Interviewer: The target is a RusA family crossover junction endodeoxyribonuclease from Actinomycetes, possibly just one domain of it: MKFTVIGLPVSQGSKRHVGRGIMVESSKNLRPWRDSVTAEARIARDGQMDGALLVACDFYLPRPKGHYGTGRNQGVLKPTAPRHPAKKPDIDKLARAILDALSAAGVYGDDAQVVRLEATKHYVTEHEADPLDVPGVIVTVSQTRSTR

The starting binder is a nanobody, numbered sequentially along its chain: QVQLVESGGGLVQAGGSLRLSCAASGRTFIIKTVGWFRQAPGKEREIVGAILIWEGVTYYADSVRGRVTISRDYAQNTVYLQMNSLKPEDTAVYYCAAMTRYGNLELTPESEYAYWGQGTQVTVSS

Structure prediction before any mutation:
Amino acid sequence: MKFTVIGLPVSQGSKRHVGRGIMVESSKNLRPWRDSVTAEARIARDGQMDGALLVACDFYLPRPKGHYGTGRNQGVLKPTAPRHPAKKPDIDKLARAILDALSAAGVYGDDAQVVRLEATKHYVTEHEADPLDVPGVIVTVSQTRSTR
Amino acid sequence: QVQLVESGGGLVQAGGSLRLSCAASGRTFIIKTVGWFRQAPGKEREIVGAILIWEGVTYYADSVRGRVTISRDYAQNTVYLQMNSLKPEDTAVYYCAAMTRYGNLELTPESEYAYWGQGTQVTVSS
Repeated sequence: MKFTVIGLPVSQGSKRHVGRGIMVESSKNLRPWRDSVTAEARIARDGQMDGALLVACDFYLPRPKGHYGTGRNQGVLKPTAPRHPAKKPDIDKLARAILDALSAAGVYGDDAQVVRLEATKHYVTEHEADPLDVPGVIVTVSQTRSTR
Repeated sequence: QVQLVESGGGLVQAGGSLRLSCAASGRTFIIKTVGWFRQAPGKEREIVGAILIWEGVTYYADSVRGRVTISRDYAQNTVYLQMNSLKPEDTAVYYCAAMTRYGNLELTPESEYAYWGQGTQVTVSS
């Protein structure tokens, strides 16, 4: 099965700094994000999946403000902006939220069935070559190719 | 498609504050940029400021710099324009507009904004 969820991906148990000594509890956004993933997974599922499973997650994240110019270049991507999101949120915590949502959706009976987890973080790009041009996740759940 | 509705306009005393709301409905996930515009009587419509919805990058026109703030609420599909230290020359109809593309927030002409609200009147009395 394969489905897309649009929205800002949220890490399981993450917190975000917004200034000196101030923490924004990103878990306040976690429940709505997980509910959206659960809802899309319920639409996409065709019964509960048995046996050993592969889960693949492709996350698309918005660029931080620092990647864009200032003053007369506000909204223009800097030439030096990183290609890859080598910063928080942590990919394992993003994937954990997806696995929990899949369990809540009844995609599988036990997340121990997942024998392979593939997760990738991307920045949202302005180019149409990418599968998703807004923040979100593409989730694929498949049975392993074991014949034994 | 996308529908935009402004609210929060009204009469306010000079030096006062007002918060405008731009509520989006329909296929809101395609929106990448929201701009606030205003048109005073007998004048051309002008940009007030703009925001990249997902990234939070903002631009403000010189005429309002330091007095306005644009913010957004993902859960409500709403963009806000907070205006402080209001002056009589801020009297205008205020519009929100959206486009489905990224671009330079200062230099992008209003013709690139595909979706428009109907406007809300702001009147600042002396």

What does the site look like?

Designer: It is mostly loops. Target Lys65, Tyr68 and the stretch from Arg72 to Val76 meet the binder's CDR2 and CDR3. Target Glu126 and Asp133 form an acidic patch, while Ile6 and Pro135 offer nonpolar surface to binder Phe29 and Trp54. All structures and outcomes here are computed, not measured.

Interviewer: Does L52M+T58E gain or lose affinity relative to the starting baseline?

Designer: It gains predicted affinity, and both replacements carry forward. In CDR2, Leu52 rests against target Tyr68; the longer, more flexible methionine keeps that contact and also reaches Gly75. Position 58 hydrogen-bonds to target Gln74 through its backbone, which glutamate does just as threonine did. The extra packing may explain the gain, but the two changes aren't separated.

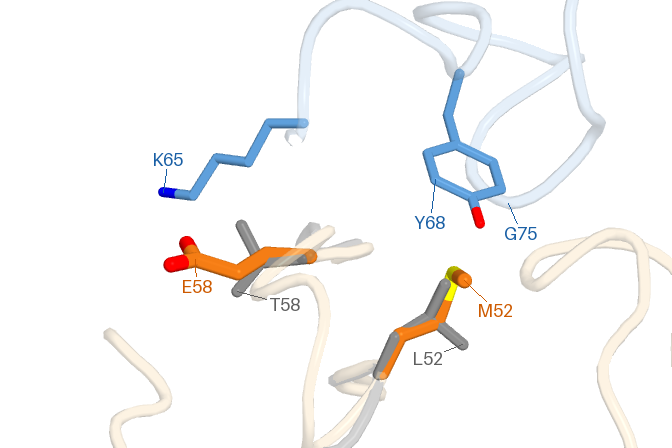
L52M+T58E beside target Lys65, Tyr68 and Gly75, with old side chains gray, new ones orange and target residues blue. In every panel, a dashed line is a polar contact in that particular model; only those that persist from model to model count as bonds in the text.

Interviewer: Tell me plainly whether F29Y helps or harms binding.

Designer: Neither, really, in the prediction, so the baseline stays. Tyrosine lies against target Ile6 as this CDR1 phenylalanine does, and its hydroxyl finds no new partner. Binder Glu55 loses contact with target Pro62 and Arg63, at no evident cost.

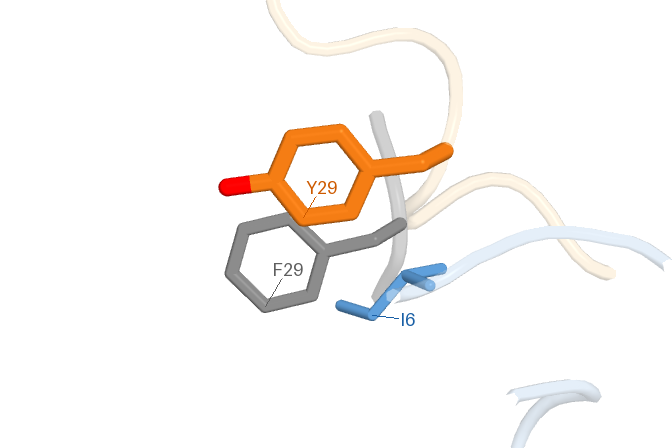
F29Y next to target Ile6.

Interviewer: Is F29S+E58Y worth it?

Designer: Probably not; binding is predicted to fall sharply. Serine removes the ring covering target Ile6, and tyrosine adds bulk where the binder's backbone bonds to target Gln74. The variant has no reliable modelled placement, so I can't describe new contacts or say which replacement costs more.

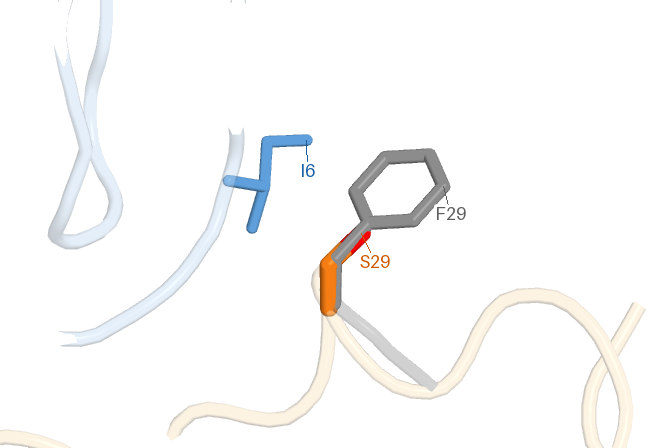
F29S, overlaid on the earlier design's pose, near target Ile6.

Interviewer: Would E106S help or hurt the interaction?

Designer: It helps, by the prediction, and joins the baseline. Glu106, in CDR3, only grazes target Gly71 and Arg72. Serine makes a hydrogen bond to the backbone of Arg72, although binder Glu55 loses its contact with target Arg63. A short hydroxyl side chain plausibly fits against this loop better than a long acidic one.

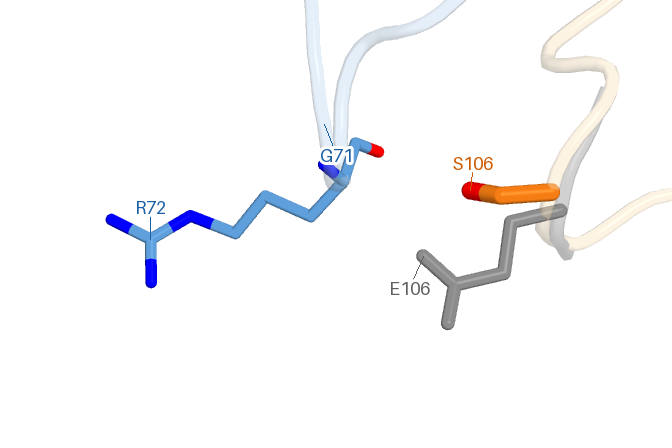
E106S beside target Gly71 and Arg72.

Interviewer: Give a verdict on F29L+G56K: tighter, looser or the same?

Designer: Much looser, as computed, and we keep the baseline. Leucine offers target Ile6 a nonpolar side chain but no ring. Gly56, in CDR2, sits at the edge of target Lys65, so a lysine there could bring crowding and like-charge repulsion. Those are guesses, since the prediction settles on no clear binding arrangement.

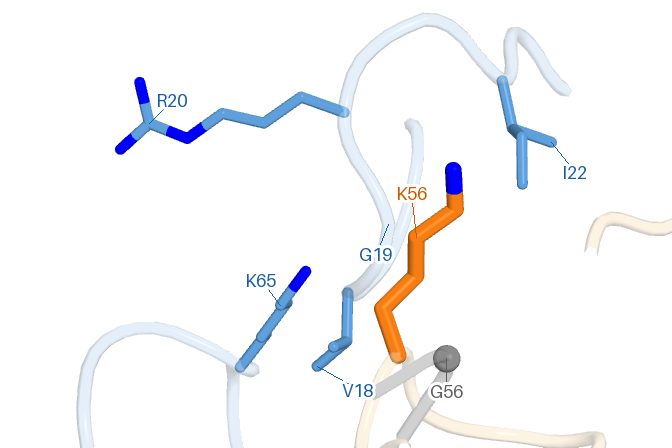
G56K with target Val18, Gly19, Arg20, Ile22 and Lys65.

Interviewer: Would you expect F29W+V57S to loosen the binder's hold?

Designer: Yes, the predicted hold loosens greatly. Val57, in CDR2, nestles among target Lys65, Tyr68 and Gln74, and serine has little nonpolar surface to offer them. Tryptophan may also be too large beside target Ile6. With no trustworthy pose, neither explanation can be singled out.

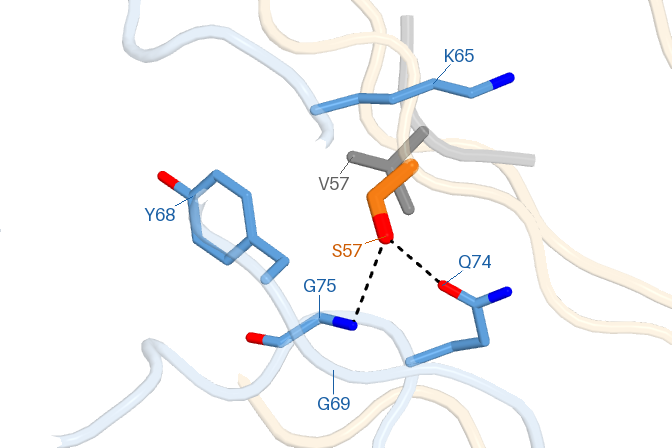
V57S among target Lys65, Tyr68, Gly69, Gln74 and Gly75.

Interviewer: Does W54S+N104M gain or lose affinity against the baseline?

Designer: It loses a great deal of predicted affinity. Trp54, in CDR2, covers target Gly7 and Pro135 with a broad ring that serine can't replace. Asn104, in CDR3, touches target Val76 and hydrogen-bonds to the backbone of Arg72, and methionine lacks the amide for that bond. Either loss could matter; where this variant would sit is uncertain.

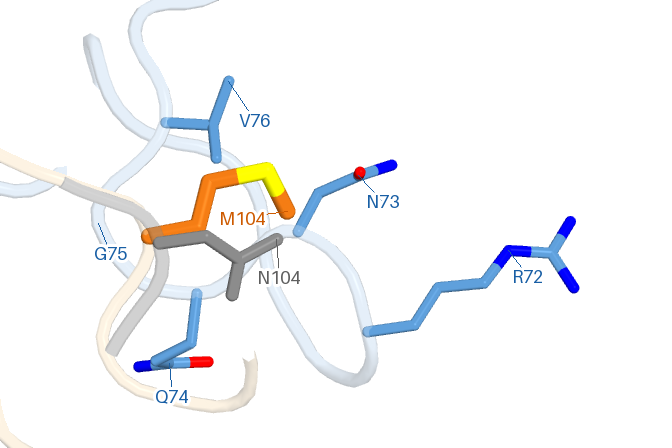
N104M, overlaid on the earlier design's pose, along target Arg72 to Val76.

Interviewer: Plainly, does G56D+L105V help or harm?

Designer: It harms predicted binding badly. Asp56 does gain packing and a backbone hydrogen bond with target Lys65. But Leu105, in CDR3, lies against target Gln74 and Gly75 and pairs backbone to backbone with Gln74, whereas the shorter valine hardly reaches them. Binder Val57 and Glu58 also lose their Gln74 contacts, and Asn104 loses its bond to Arg72. New packing on target Val124 and Val134 apparently can't offset this weakened grip on the loop.

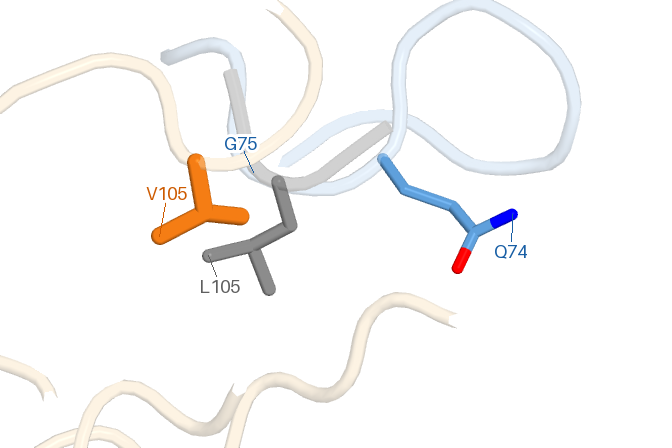
L105V beside target Gln74 and Gly75.

Interviewer: What about E55V+G56E? Is it worth making?

Designer: Probably not, since a steep drop in binding is predicted. Glu55, in CDR2, leans on target Pro62 and Tyr68, and valine is shorter and branched. Glutamate at 56 might seem a match for target Lys65, but no dependable pose emerges. Lysine, aspartate and glutamate there have all fared poorly, which hints that glycine's small size or flexibility matters, though each came with another replacement.

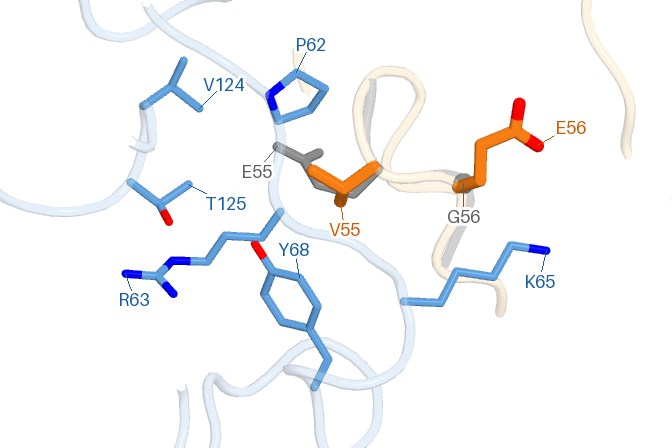
E55V+G56E, overlaid on the earlier design's pose, near target Pro62, Arg63, Lys65, Tyr68, Val124 and Thr125.

Interviewer: Would Y102Q+N104P help or hurt?

Designer: It is predicted to hurt, though less severely. Tyr102, in CDR3, just skims target Val124 and Asp133, while glutamine settles against Glu126. Proline at 104 keeps the contact with target Val76 but can't donate the hydrogen bond to Arg72, and binder Ser106 loses its bond to that backbone too. I suspect those losses outweigh the new packing, which includes binder Glu55 returning to target Arg63.

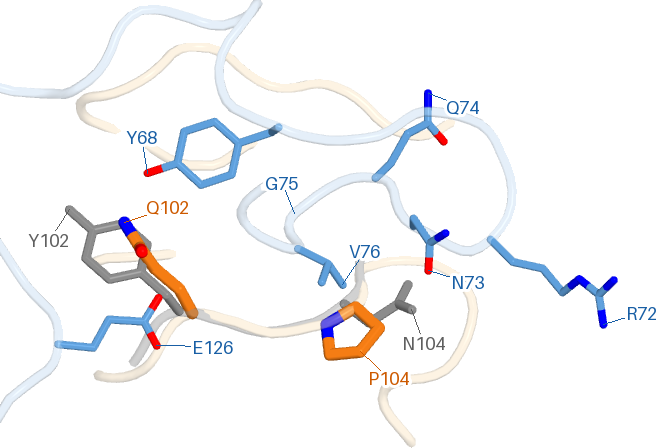
Y102Q+N104P with target Tyr68, Arg72 to Val76, and Glu126.

Interviewer: Your verdict on Y59F+N104T: tighter, looser or the same?

Designer: Far looser in the prediction. Phenylalanine at 59, in CDR2, preserves tyrosine's contact with target Gln74. Threonine at 104 loses the bond to Arg72 and only brushes Gly75 and Val76. Binder Val57 and Leu105 also come away from Gln74, with Leu105 giving up its backbone bond, while Tyr102 gains packing on target Val124. Asparagine's reach and amide may help hold this region in register, though position 104 never changes alone.

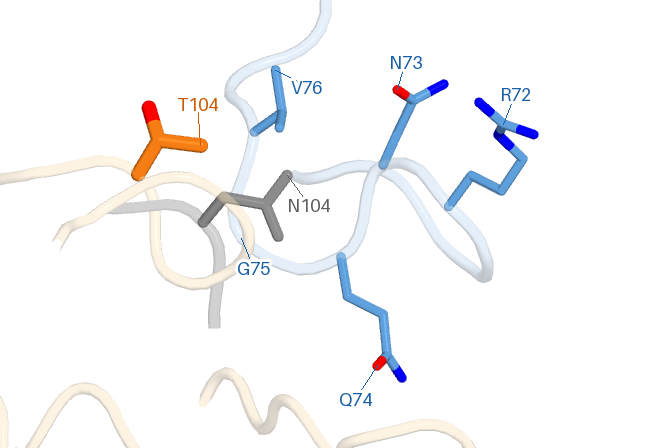
N104T along target Arg72 to Val76.

Interviewer: Would you expect V57H to loosen the hold?

Designer: Yes, the computed hold is much weaker. Histidine still lies against target Lys65 and Tyr68, trades valine's packing on Gln74 for a hydrogen bond, and adds another to the backbone of Gly69. Binder Glu58 even gains a salt bridge to Lys65. These contacts don't explain the loss. Together with the serine round, it suggests that this spot prefers a compact nonpolar side chain.

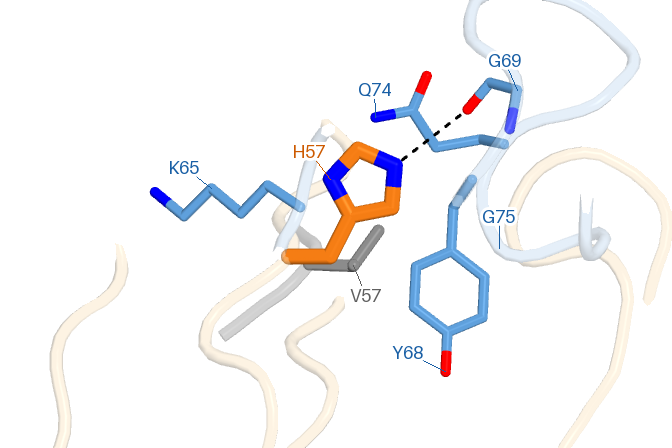
V57H among target Lys65, Tyr68, Gly69, Gln74 and Gly75.

Interviewer: Does Y102K+S106R gain or lose affinity?

Designer: It gains, according to the prediction, and becomes the baseline. Where Tyr102 made only glancing contacts, lysine lies against target Glu126 and forms a salt bridge with it. Arg106 gives up serine's hydrogen bond and sits loosely by target Gly71, Arg72 and Gln74. Binder Lys32 picks up target Val134, while Glu55 leaves Pro62. The charge pair is the likeliest benefit, and one that glutamine at 102 couldn't offer, but this round doesn't isolate it.

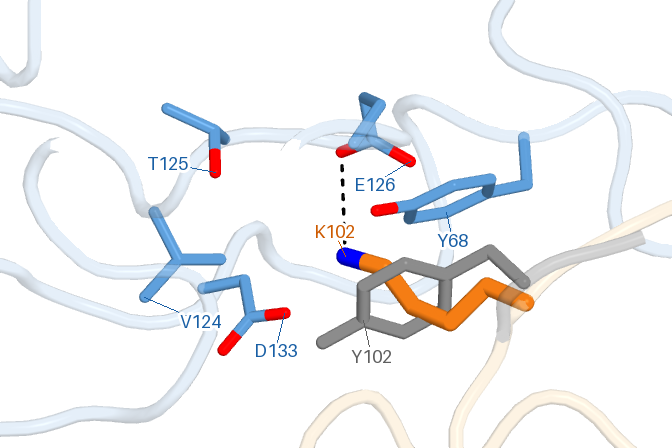
Y102K with target Tyr68, Val124, Thr125, Glu126 and Asp133.

Interviewer: Tell me plainly whether F29Y+S111E helps or harms.

Designer: Neither, really; predicted binding is about level, so the baseline stands. Tyr29 takes over phenylalanine's contact with target Ile6. Position 111, in CDR3, has no consistent contact with the target as serine or glutamate, so the added charge seems to have nothing to act on.

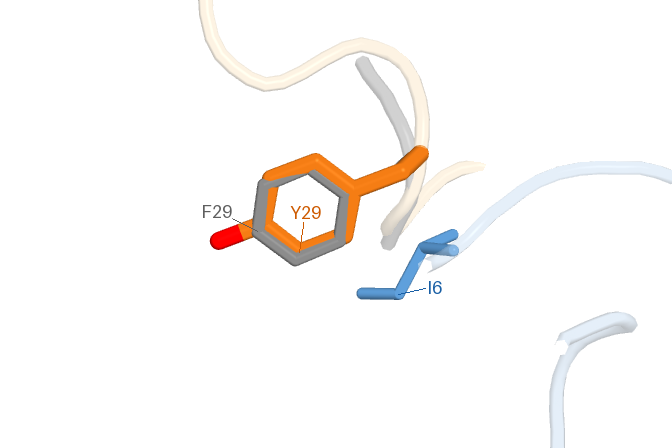
F29Y, from the paired replacement, beside target Ile6.

Interviewer: Is F29Y alone worth it on this baseline?

Designer: Not for binding; little change is expected, and Phe29 stays. Either ring rests on target Ile6, so the hydroxyl again appears to be tolerated without adding anything.

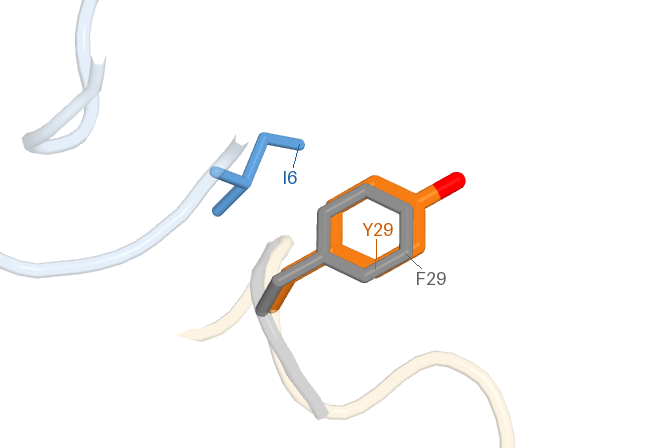
F29Y alone against target Ile6.

Interviewer: Which design comes out best overall?

Designer: The one carrying L52M+T58E+Y102K+E106R relative to the start, with position 106 having passed through serine. It is predicted to bind far better than the starting nanobody, and its modelled interface is well defined.

Its sequence is: QVQLVESGGGLVQAGGSLRLSCAASGRTFIIKTVGWFRQAPGKEREIVGAIMIWEGVEYYADSVRGRVTISRDYAQNTVYLQMNSLKPEDTAVYYCAAMTRKGNLRLTPESEYAYWGQGTQVTVSS

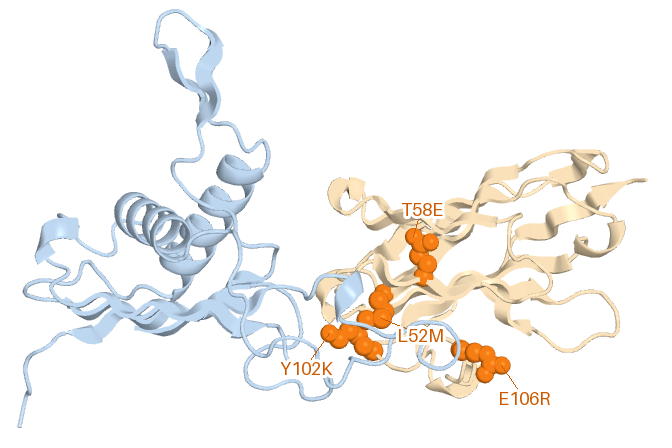
The final complex, with the target pale blue, the binder pale orange and side chains that differ from the start as orange spheres.

Interviewer: So what does this target want from a binder?

Designer: The predictions favor a close fit along the target's Arg72 to Val76 loop. On the binder, that means an amide at Asn104 for the Arg72 backbone, Leu105 against Gln74, and backbone bonds to Gln74 from positions 58 and 105. Around target Tyr68, they favor flexible Met52, compact nonpolar Val57 and the long side chain of Glu55, with glycine kept at 56.

The acidic patch suits positive charges, with binder Lys32 paired to Asp133 and Lys102 to Glu126. Target Ile6 suits phenylalanine or tyrosine at binder position 29, and Pro135 suits the ring of Trp54. Position 106 accepts serine or arginine in the improved designs.

The predictions argue against polar residues at 57, charged ones at 56, and replacing Asn104 or shrinking Trp54 or Leu105, though most of that evidence comes from paired replacements. Above all, avoid trading the grip around target Gln74 for extra contacts elsewhere.